# Editing a minibinder against a transposase zinc-ribbon protein

The target was a transposase zinc-ribbon domain-containing protein from the Rhizobium/Agrobacterium group, possibly just one domain of it. The site combined a helical surface, rich in nonpolar side chains and histidines, with the loops beside it.

Target sequence: MFDLTIDLYNDPETARQHLEKLRWPKGPICPHCGNGDKFRIMKFAGKSTRPGLYKCKECRKPFSVTIGTVLEGSNIPLHKWVLAAHLMGAYRYRMNANQLHRMLNVSYKSACQMTERIDNVLT

Starting binder, 67 residues: MSKLEKKYLKRFKKLVKEVKDAKKKKKSPRKIYYNYNKVVLFFDIVKFKLEENKEYSKEFKKLYKEI

This is the structural model for those sequences.
Amino acid sequence: MFDLTIDLYNDPETARQHLEKLRWPKGPICPHCGNGDKFRIMKFAGKSTRPGLYKCKECRKPFSVTIGTVLEGSNIPLHKWVLAAHLMGAYRYRMNANQLHRMLNVSYKSACQMTERIDNVLT
Amino acid sequence: MSKLEKKYLKRFKKLVKEVKDAKKKKKSPRKIYYNYNKVVLFFDIVKFKLEENKEYSKEFKKLYKEI
Repeated sequence: MFDLTIDLYNDPETARQHLEKLRWPKGPICPHCGNGDKFRIMKFAGKSTRPGLYKCKECRKPFSVTIGTVLEGSNIPLHKWVLAAHLMGAYRYRMNANQLHRMLNVSYKSACQMTERIDNVLT
Repeated sequence: MSKLEKKYLKRFKKLVKEVKDAKKKKKSPRKIYYNYNKVVLFFDIVKFKLEENKEYSKEFKKLYKEI
């Protein structure tokens, strides 16, 4: 059923774009103040910044696609988050932290965090 | 629907209601978008189950349009 070889599950940039399309189908919306005016949101584009960083000109705060979500503050790559979530959704009672730890090659502590945050969405 | 599908539908209804309640109570944009993002993420997470059951999929899409 799952094709584990696709870029969505193996490329952090593909996963970021996937989440951006889900969250912002009509362009970025500042999670801090709600501003959705594309002329008042700056997208960082330079060698000194990572992809997916934005700044709201209304509240002057930076943000990325995970700010204001259950994923906020995590250092775990986004493609692993997307895969974990999709596995837990499809195999709800057959996926646990130990399995995610092994499948995703993340620490057990990270897998427990992922399980907890994804469970917050599912339950 | 299966037992799991019923639980997911019940959960999704709750998440949609939380978005509507936050908007009605004029909560901060941060709180409204946090709840909205749970709805969006939930929908993506369960998409494989949606593909298996047309009645299940129809009910989810109906609720999703409400937000």

The binder's second helix ran along the site from the target's Cys33 to its Ala90, while the first helix met the target's Arg92 and C-terminal end. All structures and outcomes here were computed, not measured. Each candidate was built on the best design so far, called the working design, and compared with it. Every edit was in the binder.

## Tyr34 to Lys and Val40 to Glu

Tyr34 lay against the target's Gly68, Thr69 and Val70, and Val40 against its Leu22. Upon these edits, the complex was predicted to form far less readily, and both were dropped.

Lys34 only grazed target Gly68. Glu40 still met target Leu22, but binder Asn37 lost its hold on target Arg23. Placing charges against largely uncharged surfaces was probably costly, though this candidate could not separate the two edits.

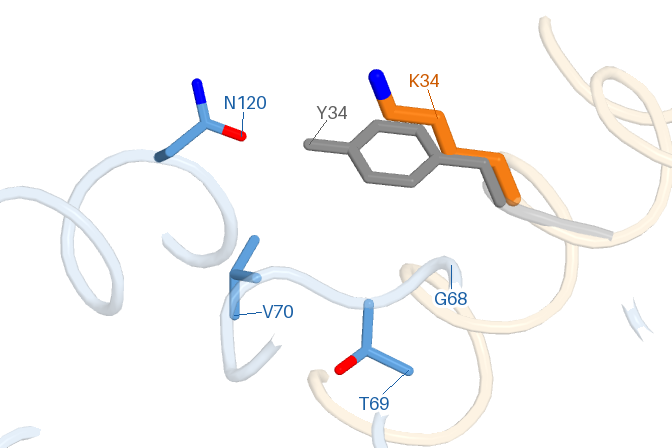
Tyr34 to Lys beside target Gly68, Thr69 and Val70, with the old side chain gray, the new one orange and target residues blue. Throughout, dashed lines are the polar contacts of just the one model drawn; a bond that most other predictions lack is treated as absent in the text.

## Tyr33 to Ser and Asn37 to Gly

Tyr33 rested on the target's Ile29 and Gly34, while Asn37 hydrogen-bonded to its Arg23 and touched its Thr69. In this binder, the pair boosted predicted binding and entered the working design.

Ser33 took over hydrogen bonding to target Arg23, bonded to the backbone of target Gly68 and touched target Pro31. Gly37 made little contact. Binder Arg30 gave up a hydrogen bond to target His32 and gained a backbone one with target Pro31. The smaller residues may together have let the helix settle closer to the loops.

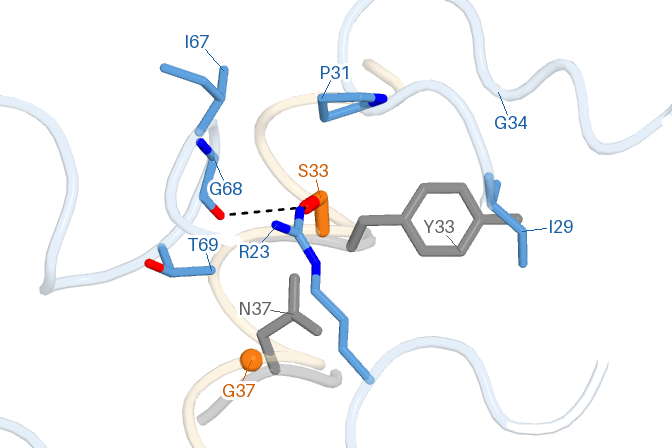
Tyr33 to Ser and Asn37 to Gly, with target Arg23, Ile29, Pro31, Gly68 and Thr69.

## Arg30 to Lys, Ser33 to Tyr and Glu51 to Lys

Arg30 touched the target's Pro31 and His32 and formed a salt bridge with its Glu72. Ser33 bonded to target Arg23 and Gly68, and Glu51 had no stable partner. These edits lowered predicted affinity and were not kept.

Lys30 kept the charge but lost the salt bridge, Tyr33 replaced serine's hydrogen bonds with packing on target Ile29, Pro31 and Gly34, and Lys51 found no partner. The weakened polar network was the likeliest cause.

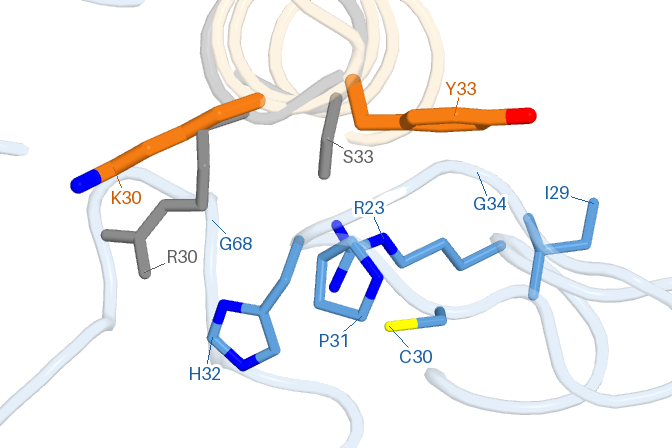
Ser33 to Tyr and Arg30 to Lys, with target Arg23, Ile29, Pro31, His32 and Gly68.

## Phe48 to Pro

Phe48 sat against the target's Gly89 and Ala90. In the proline variant, predicted recognition of the target was intact, and the working design stayed as it was.

Pro48 made no lasting contact with the target, which suggested that the aromatic ring had contributed little in this setting.

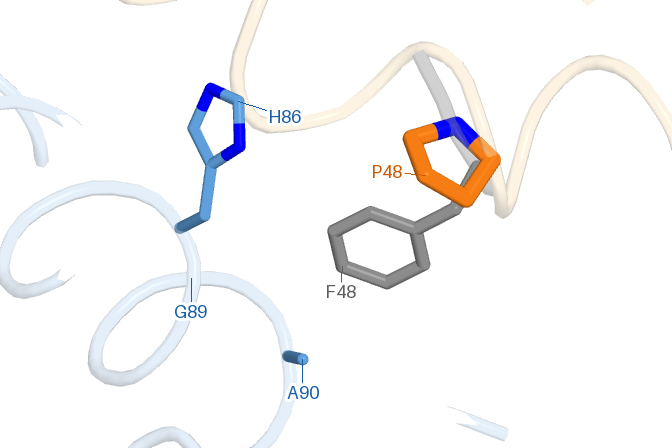
Phe48 to Pro near target His86, Gly89 and Ala90.

## Asp44 to Gly and Phe48 to Ile

Asp44 hydrogen-bonded to the target's His18 and His86 and touched its Leu22, while Phe48 covered its Gly89 and Ala90. Given both edits, the binder was expected to bind much worse, so neither was retained.

Gly44 offered only a backbone hydrogen bond to target His86, and Ile48 met target Phe2 and His86. Since Phe48 had just appeared dispensable, suspicion fell on removing the carboxylate from the histidines, or on glycine loosening the helix. Neither edit was tested alone.

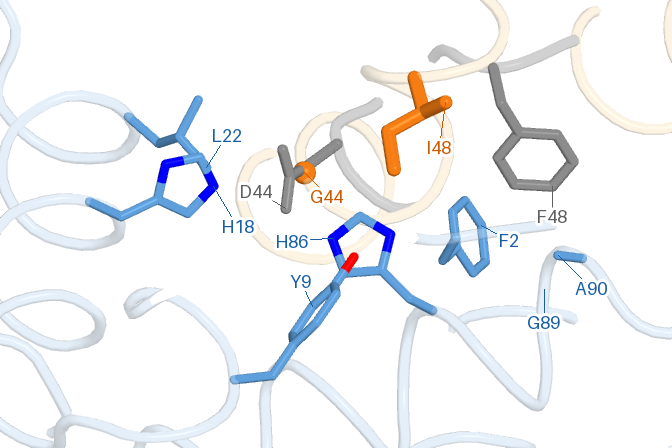
Asp44 to Gly and Phe48 to Ile, with target Phe2, His18, Leu22 and His86.

## Tyr34 to Lys

Tyr34 shared a backbone hydrogen bond with the target's Gly68 and packed against its Thr69 and Val70. Upon the change to lysine, the modelled complex formed less readily, and tyrosine stayed.

The backbone bond survived but the packing did not, pointing to the ring's broad surface as the useful feature.

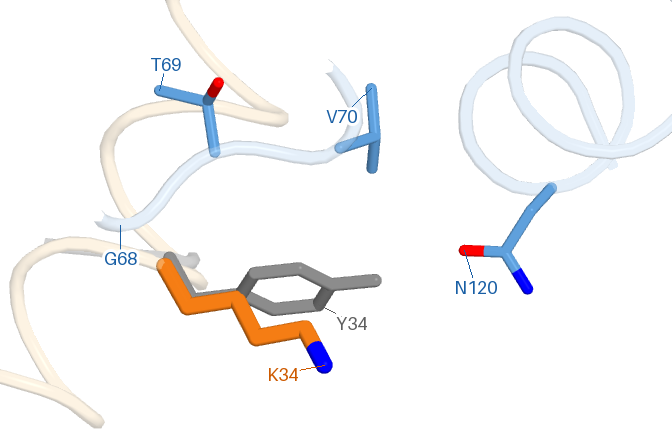
Tyr34 to Lys beside target Gly68, Thr69, Val70 and Asn120.

## Val40 to Glu

Val40 only brushed the target's Leu22 and Arg23. In this binder, glutamate reduced predicted binding and was set aside.

Glu40 made fuller contact with both, but formed no salt bridge with the arginine. Binder Ser33 and Tyr36 lost their packing on target Pro31 and Arg23, respectively. An unpaired charge beside a leucine probably cost more than the added contact returned.

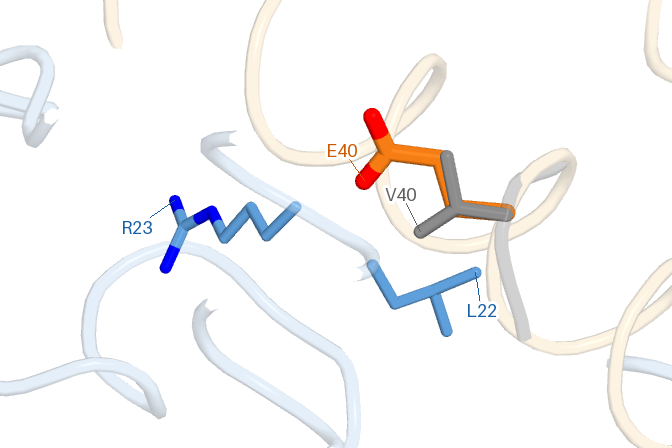
Val40 to Glu next to target Leu22 and Arg23.

## Tyr8 to Ser

Tyr8, on the first helix, hydrogen-bonded to the backbone of the target's Gly89 and touched its Arg92 and Leu122. Serine left predicted affinity essentially unchanged and was not adopted.

Ser8 no longer reached the target, while binder Leu41 gained contact with target Val121. Either that compensated or the tyrosine had mattered less than its contacts implied.

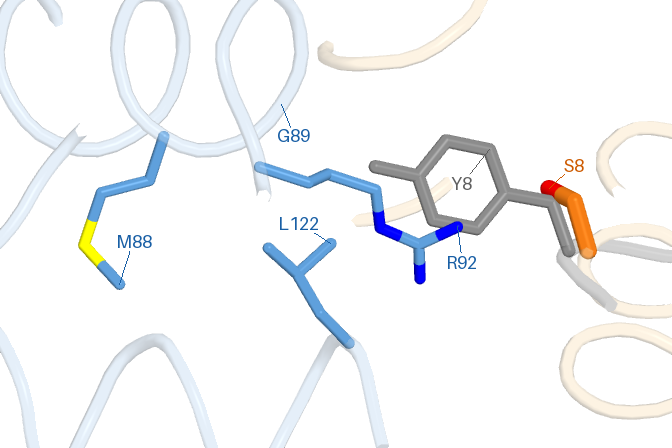
Tyr8 to Ser near target Gly89, Arg92 and Leu122.

## Arg30 to Lys and Ser33 to Tyr

Arg30 still engaged the target's Pro31, His32 and Glu72, and Ser33 its Arg23, Pro31 and Gly68. In this variant, predicted recognition was poorer, and the pair was dropped.

Lys30 hardly touched target Pro31, Tyr33 met only target Ile29, and binder Tyr34 again lost its backbone bond to target Gly68. These two edits thus sufficed for a loss without Glu51 to Lys, probably by unseating this end of the helix.

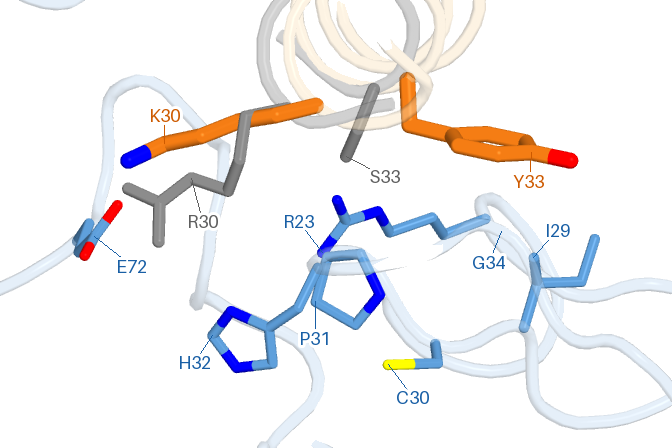
Ser33 to Tyr and Arg30 to Lys, with target Arg23, Ile29, Pro31, His32 and Glu72.

## Tyr34 to Glu

Tyr34 spanned the target's loop from Gly68 to Val70. Given glutamate here, the binder was expected to bind worse, and the edit was discarded.

Glu34 touched only target Gly68, and binder Pro29 and Arg30 lost contact with target His32. With both charges disfavored, this position appeared to need tyrosine's packing more than any electrostatic partner.

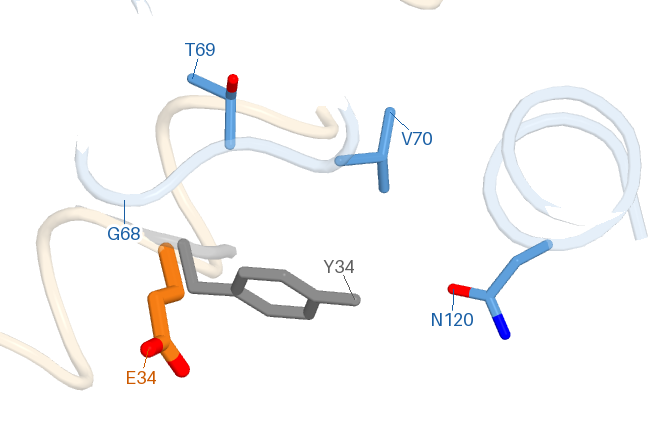
Tyr34 to Glu beside target Gly68, Thr69 and Val70.

## Arg11 to Trp, Phe42 to Val and Phe48 to Gln

Arg11 hydrogen-bonded to the backbone of the target's Asn120 and Val121 and lay on its Leu122 and Thr123. Phe42 covered target Val121 and Leu122, and Phe48 target Gly89 and Ala90. Upon these edits, the complex was predicted to form less readily, so none was kept.

Trp11 preserved arginine's contacts except the bond to target Asn120. Val42 scarcely reached its partners, and Gln48 made only glancing contacts. Thinner nonpolar coverage and the missing hydrogen bond could both have contributed.

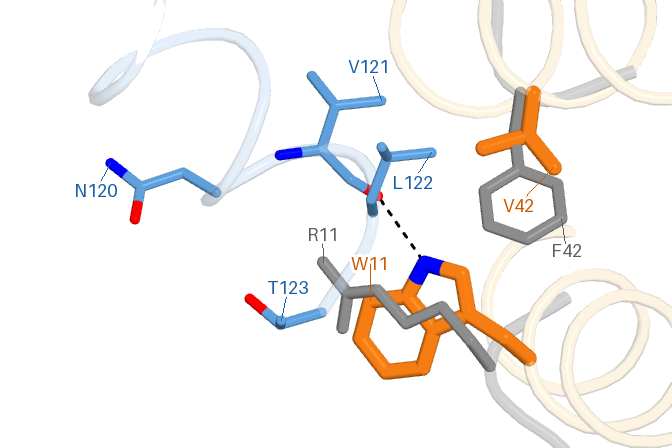
Arg11 to Trp and Phe42 to Val, with target Asn120, Val121, Leu122 and Thr123.

## Phe42 to Met, Asp44 to Val and Lys47 to Glu

Phe42 packed against the target's Val121 and Leu122, Asp44 bonded to its His18 and His86, and Lys47 just grazed its His18. In this binder, the three edits boosted predicted binding and joined the working design.

Glu47 now hydrogen-bonded to both target histidines, taking over aspartate's role from one helical turn away. Val44 made a backbone bond to target His86, and Met42 kept phenylalanine's partners. Moving the carboxylate may have served the histidines while leaving a nonpolar side chain near the target's leucines, but no edit could be credited individually.

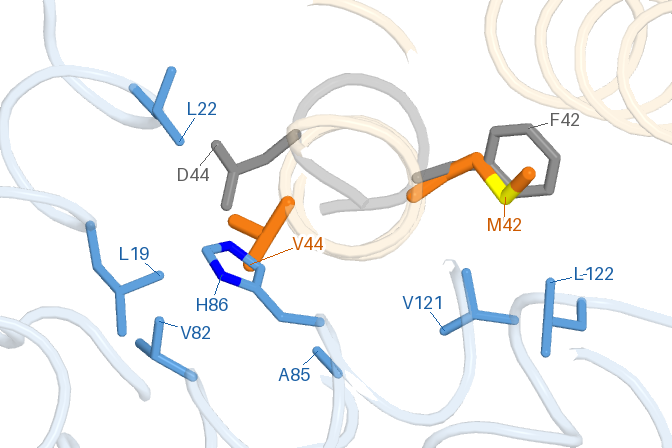
Asp44 to Val and Phe42 to Met, with target Leu19, Leu22, His86, Val121 and Leu122.

## Pro29 to Leu, Ser33 to Met and Glu47 to Asp

Pro29 lay along the target's His32, Cys33 and Gly34. Ser33 bonded to target Arg23 and Gly68, and Glu47 to target His18 and His86. These edits lowered predicted affinity sharply and were rejected.

The binder shifted on the target. Leu29 touched only target Gly34, Met33 packed without hydrogen bonding, and the shorter Asp47 met target His86 but bonded to neither histidine. Losing polar anchors at both ends of the contact plausibly caused the movement.

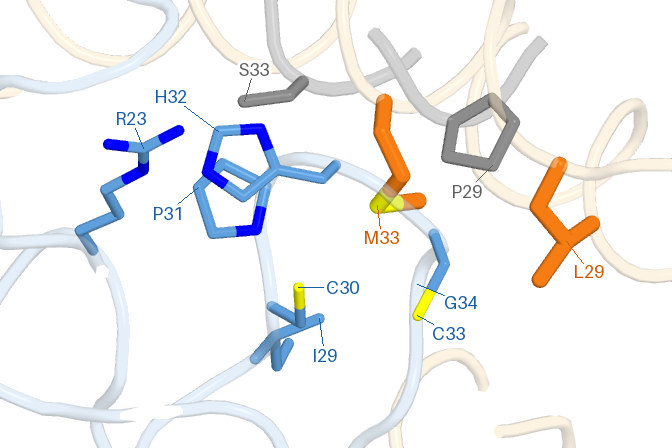
Ser33 to Met and Pro29 to Leu, with target Arg23, Pro31, His32, Cys33 and Gly34.

## Arg30 to Leu, Ser33 to Lys and Met42 to Phe

Arg30 paired with the target's Glu72, Ser33 bonded to its Arg23 and Gly68, and Met42 covered its Val121 and Leu122. In this variant, predicted recognition was far poorer, and the working design stood.

Leu30 lost touch with the target, and Lys33 merely rested on target Gly68. Phe42 kept methionine's partners, so the damage more likely came from the vanished salt bridge and hydrogen bonds.

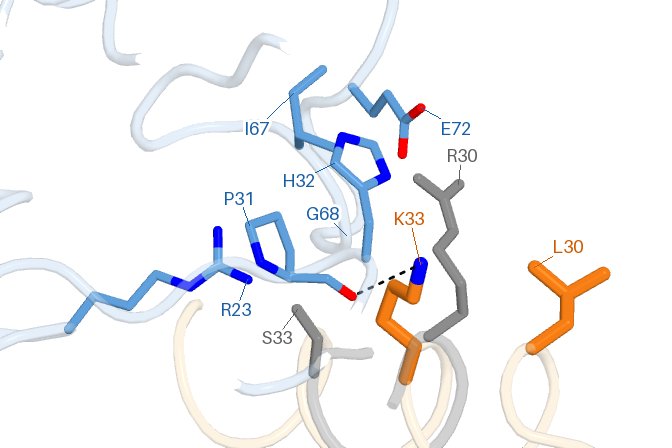
Ser33 to Lys and Arg30 to Leu, with target Arg23, Pro31, Gly68 and Glu72.

## Arg30 to Lys, Met42 to Phe and Glu47 to Lys

Arg30 held the target's Glu72, Met42 lay on its Val121 and Leu122, and Glu47 bonded to its His18 and His86. Given these edits, the binder was expected to bind much worse, and none was carried forward.

Lys30 lost the salt bridge and sat near the like charge of target Lys61. Lys47 touched target Leu8 and His86 without hydrogen bonding, while Phe42 packed as methionine had. The two lysines were the likelier culprits.

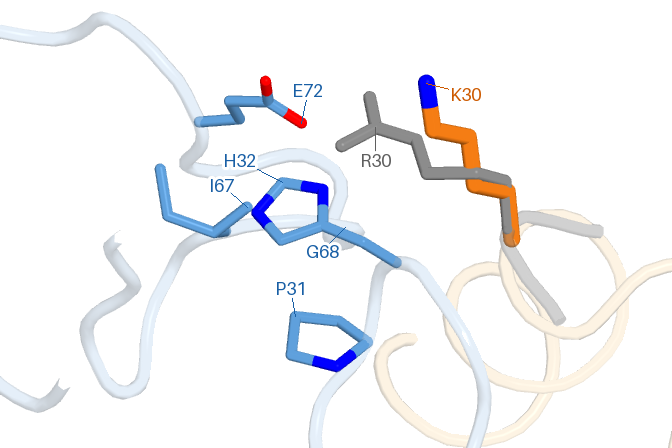
Arg30 to Lys, with target Pro31, His32, Gly68 and Glu72.

## Phe48 to Pro

With positions 42, 44 and 47 now changed, Phe48 touched only the target's Phe2. Upon the edit to proline, the modelled complex formed more readily, and Pro48 entered the working design.

Pro48 nestled against target Phe2, His86 and Ala90, whereas in the earlier, neutral test it had found no stable partner. The altered neighbors may have positioned its compact ring to fit, despite proline's tendency to disturb helices.

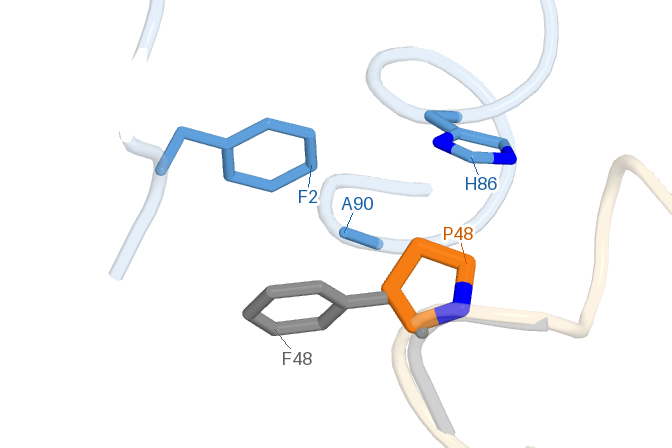
Phe48 to Pro among target Phe2, His86 and Ala90.

## Phe43 to Tyr

Phe43 leaned on the target's Leu22. In this binder, tyrosine did not appreciably alter predicted binding, and phenylalanine stayed.

Tyr43 made the same contact and its hydroxyl gained no target partner, so the shared ring probably did the work.

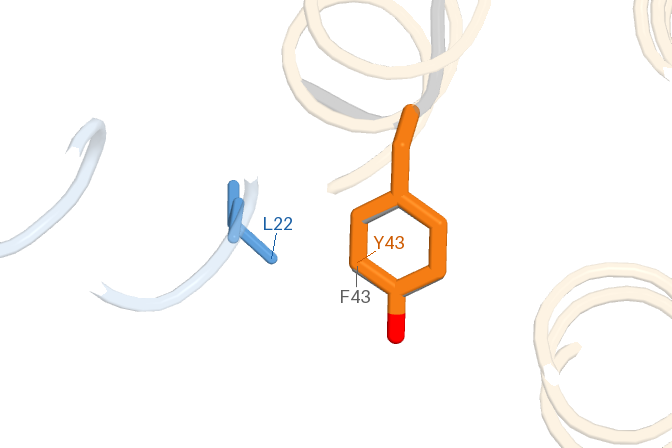
Phe43 to Tyr against target Leu22.

## Leu4 to Met

Leu4 touched the target's Arg92. Methionine kept predicted affinity about the same and was not taken up.

Met4 also reached target Tyr93, while binder Pro48 lost contact with target Ala90. This peripheral position seemed to accept either nonpolar side chain.

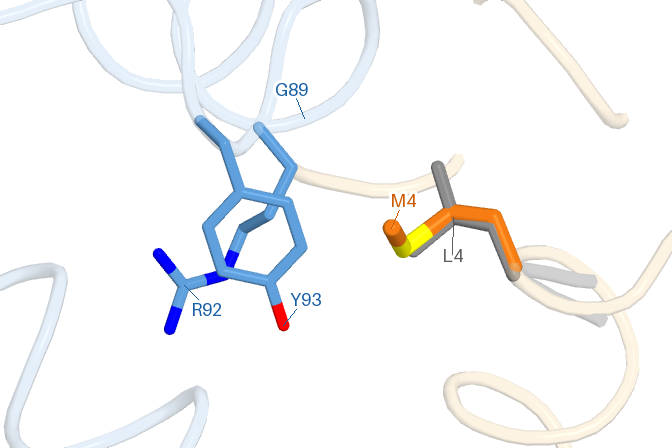
Leu4 to Met near target Gly89, Arg92 and Tyr93.

## Tyr34 to Ile and Lys38 to Ile

Tyr34 bonded through its backbone to the target's Gly68 and covered its Thr69 and Val70, and Lys38 also touched target Val70. In the double isoleucine variant, predicted recognition was far poorer, and both edits were dropped.

Neither isoleucine held the target, and binder Leu4 and Arg11 lost contacts too, suggesting wider displacement. Nonpolar character alone was apparently insufficient, perhaps because the short, branched side chains could not reach across the loop.

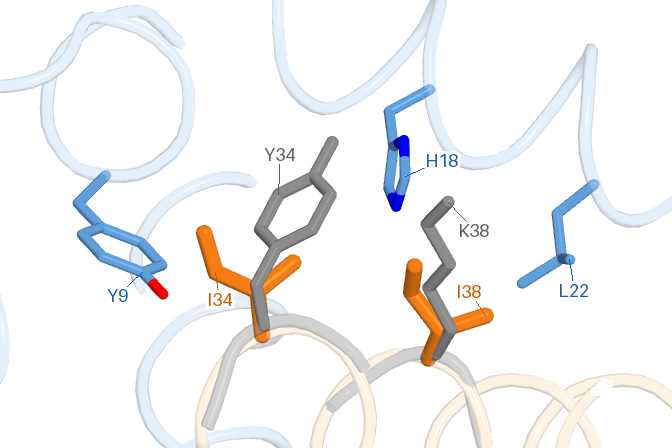
Tyr34 to Ile and Lys38 to Ile, with the old binder laid onto the new pose and target Tyr9, His18 and Leu22 drawn.

## The final design

The best design carried Tyr33 to Ser, Asn37 to Gly, Phe42 to Met, Asp44 to Val, Lys47 to Glu and Phe48 to Pro. It was predicted to bind far better than the starting binder, with a confidently modelled interface.

Final sequence: MSKLEKKYLKRFKKLVKEVKDAKKKKKSPRKISYNYGKVVLMFVIVEPKLEENKEYSKEFKKLYKEI

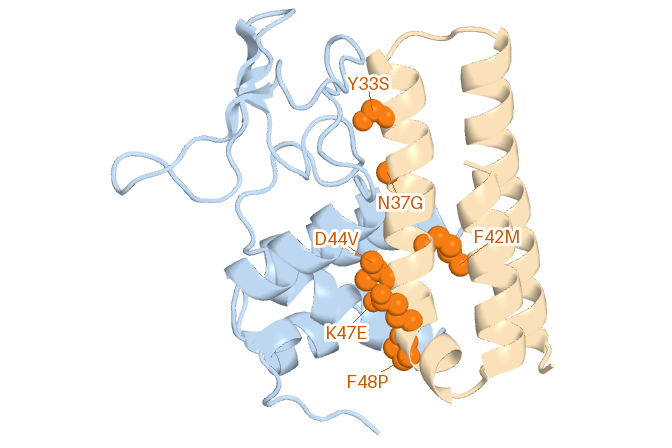
The final complex, with the target pale blue, the binder pale orange and the side chains that differ from the start as orange spheres.

## What this target wanted from a binder

The predictions favored a second helix with polar anchors at both ends of its contact. At the target's loops, that meant binder Arg30 paired with target Glu72, a small hydrogen-bonding Ser33 accompanied by Gly37, and an aromatic Tyr34 over target Thr69 and Val70. At the other end, it meant a carboxylate reaching target His18 and His86, with Glu47 alongside Val44 the best arrangement tried. Compact Pro48 helped only in that later setting.

Between the anchors, the favored design was mostly nonpolar, with binder Val40 and Phe43 on target Leu22, and Leu41, Met42 and Ile45 around target Val121. Binder Arg11 bonded to the target's C-terminal backbone, while positions 4, 8 and 43 tolerated the edits tried.

The predictions argued most directly against either charge at binder position 34 and glutamate at 40. Candidates that replaced Arg30, enlarged Ser33 or left the target's histidines without a hydrogen-bonding carboxylate also fared worse, although that evidence came only from combined edits.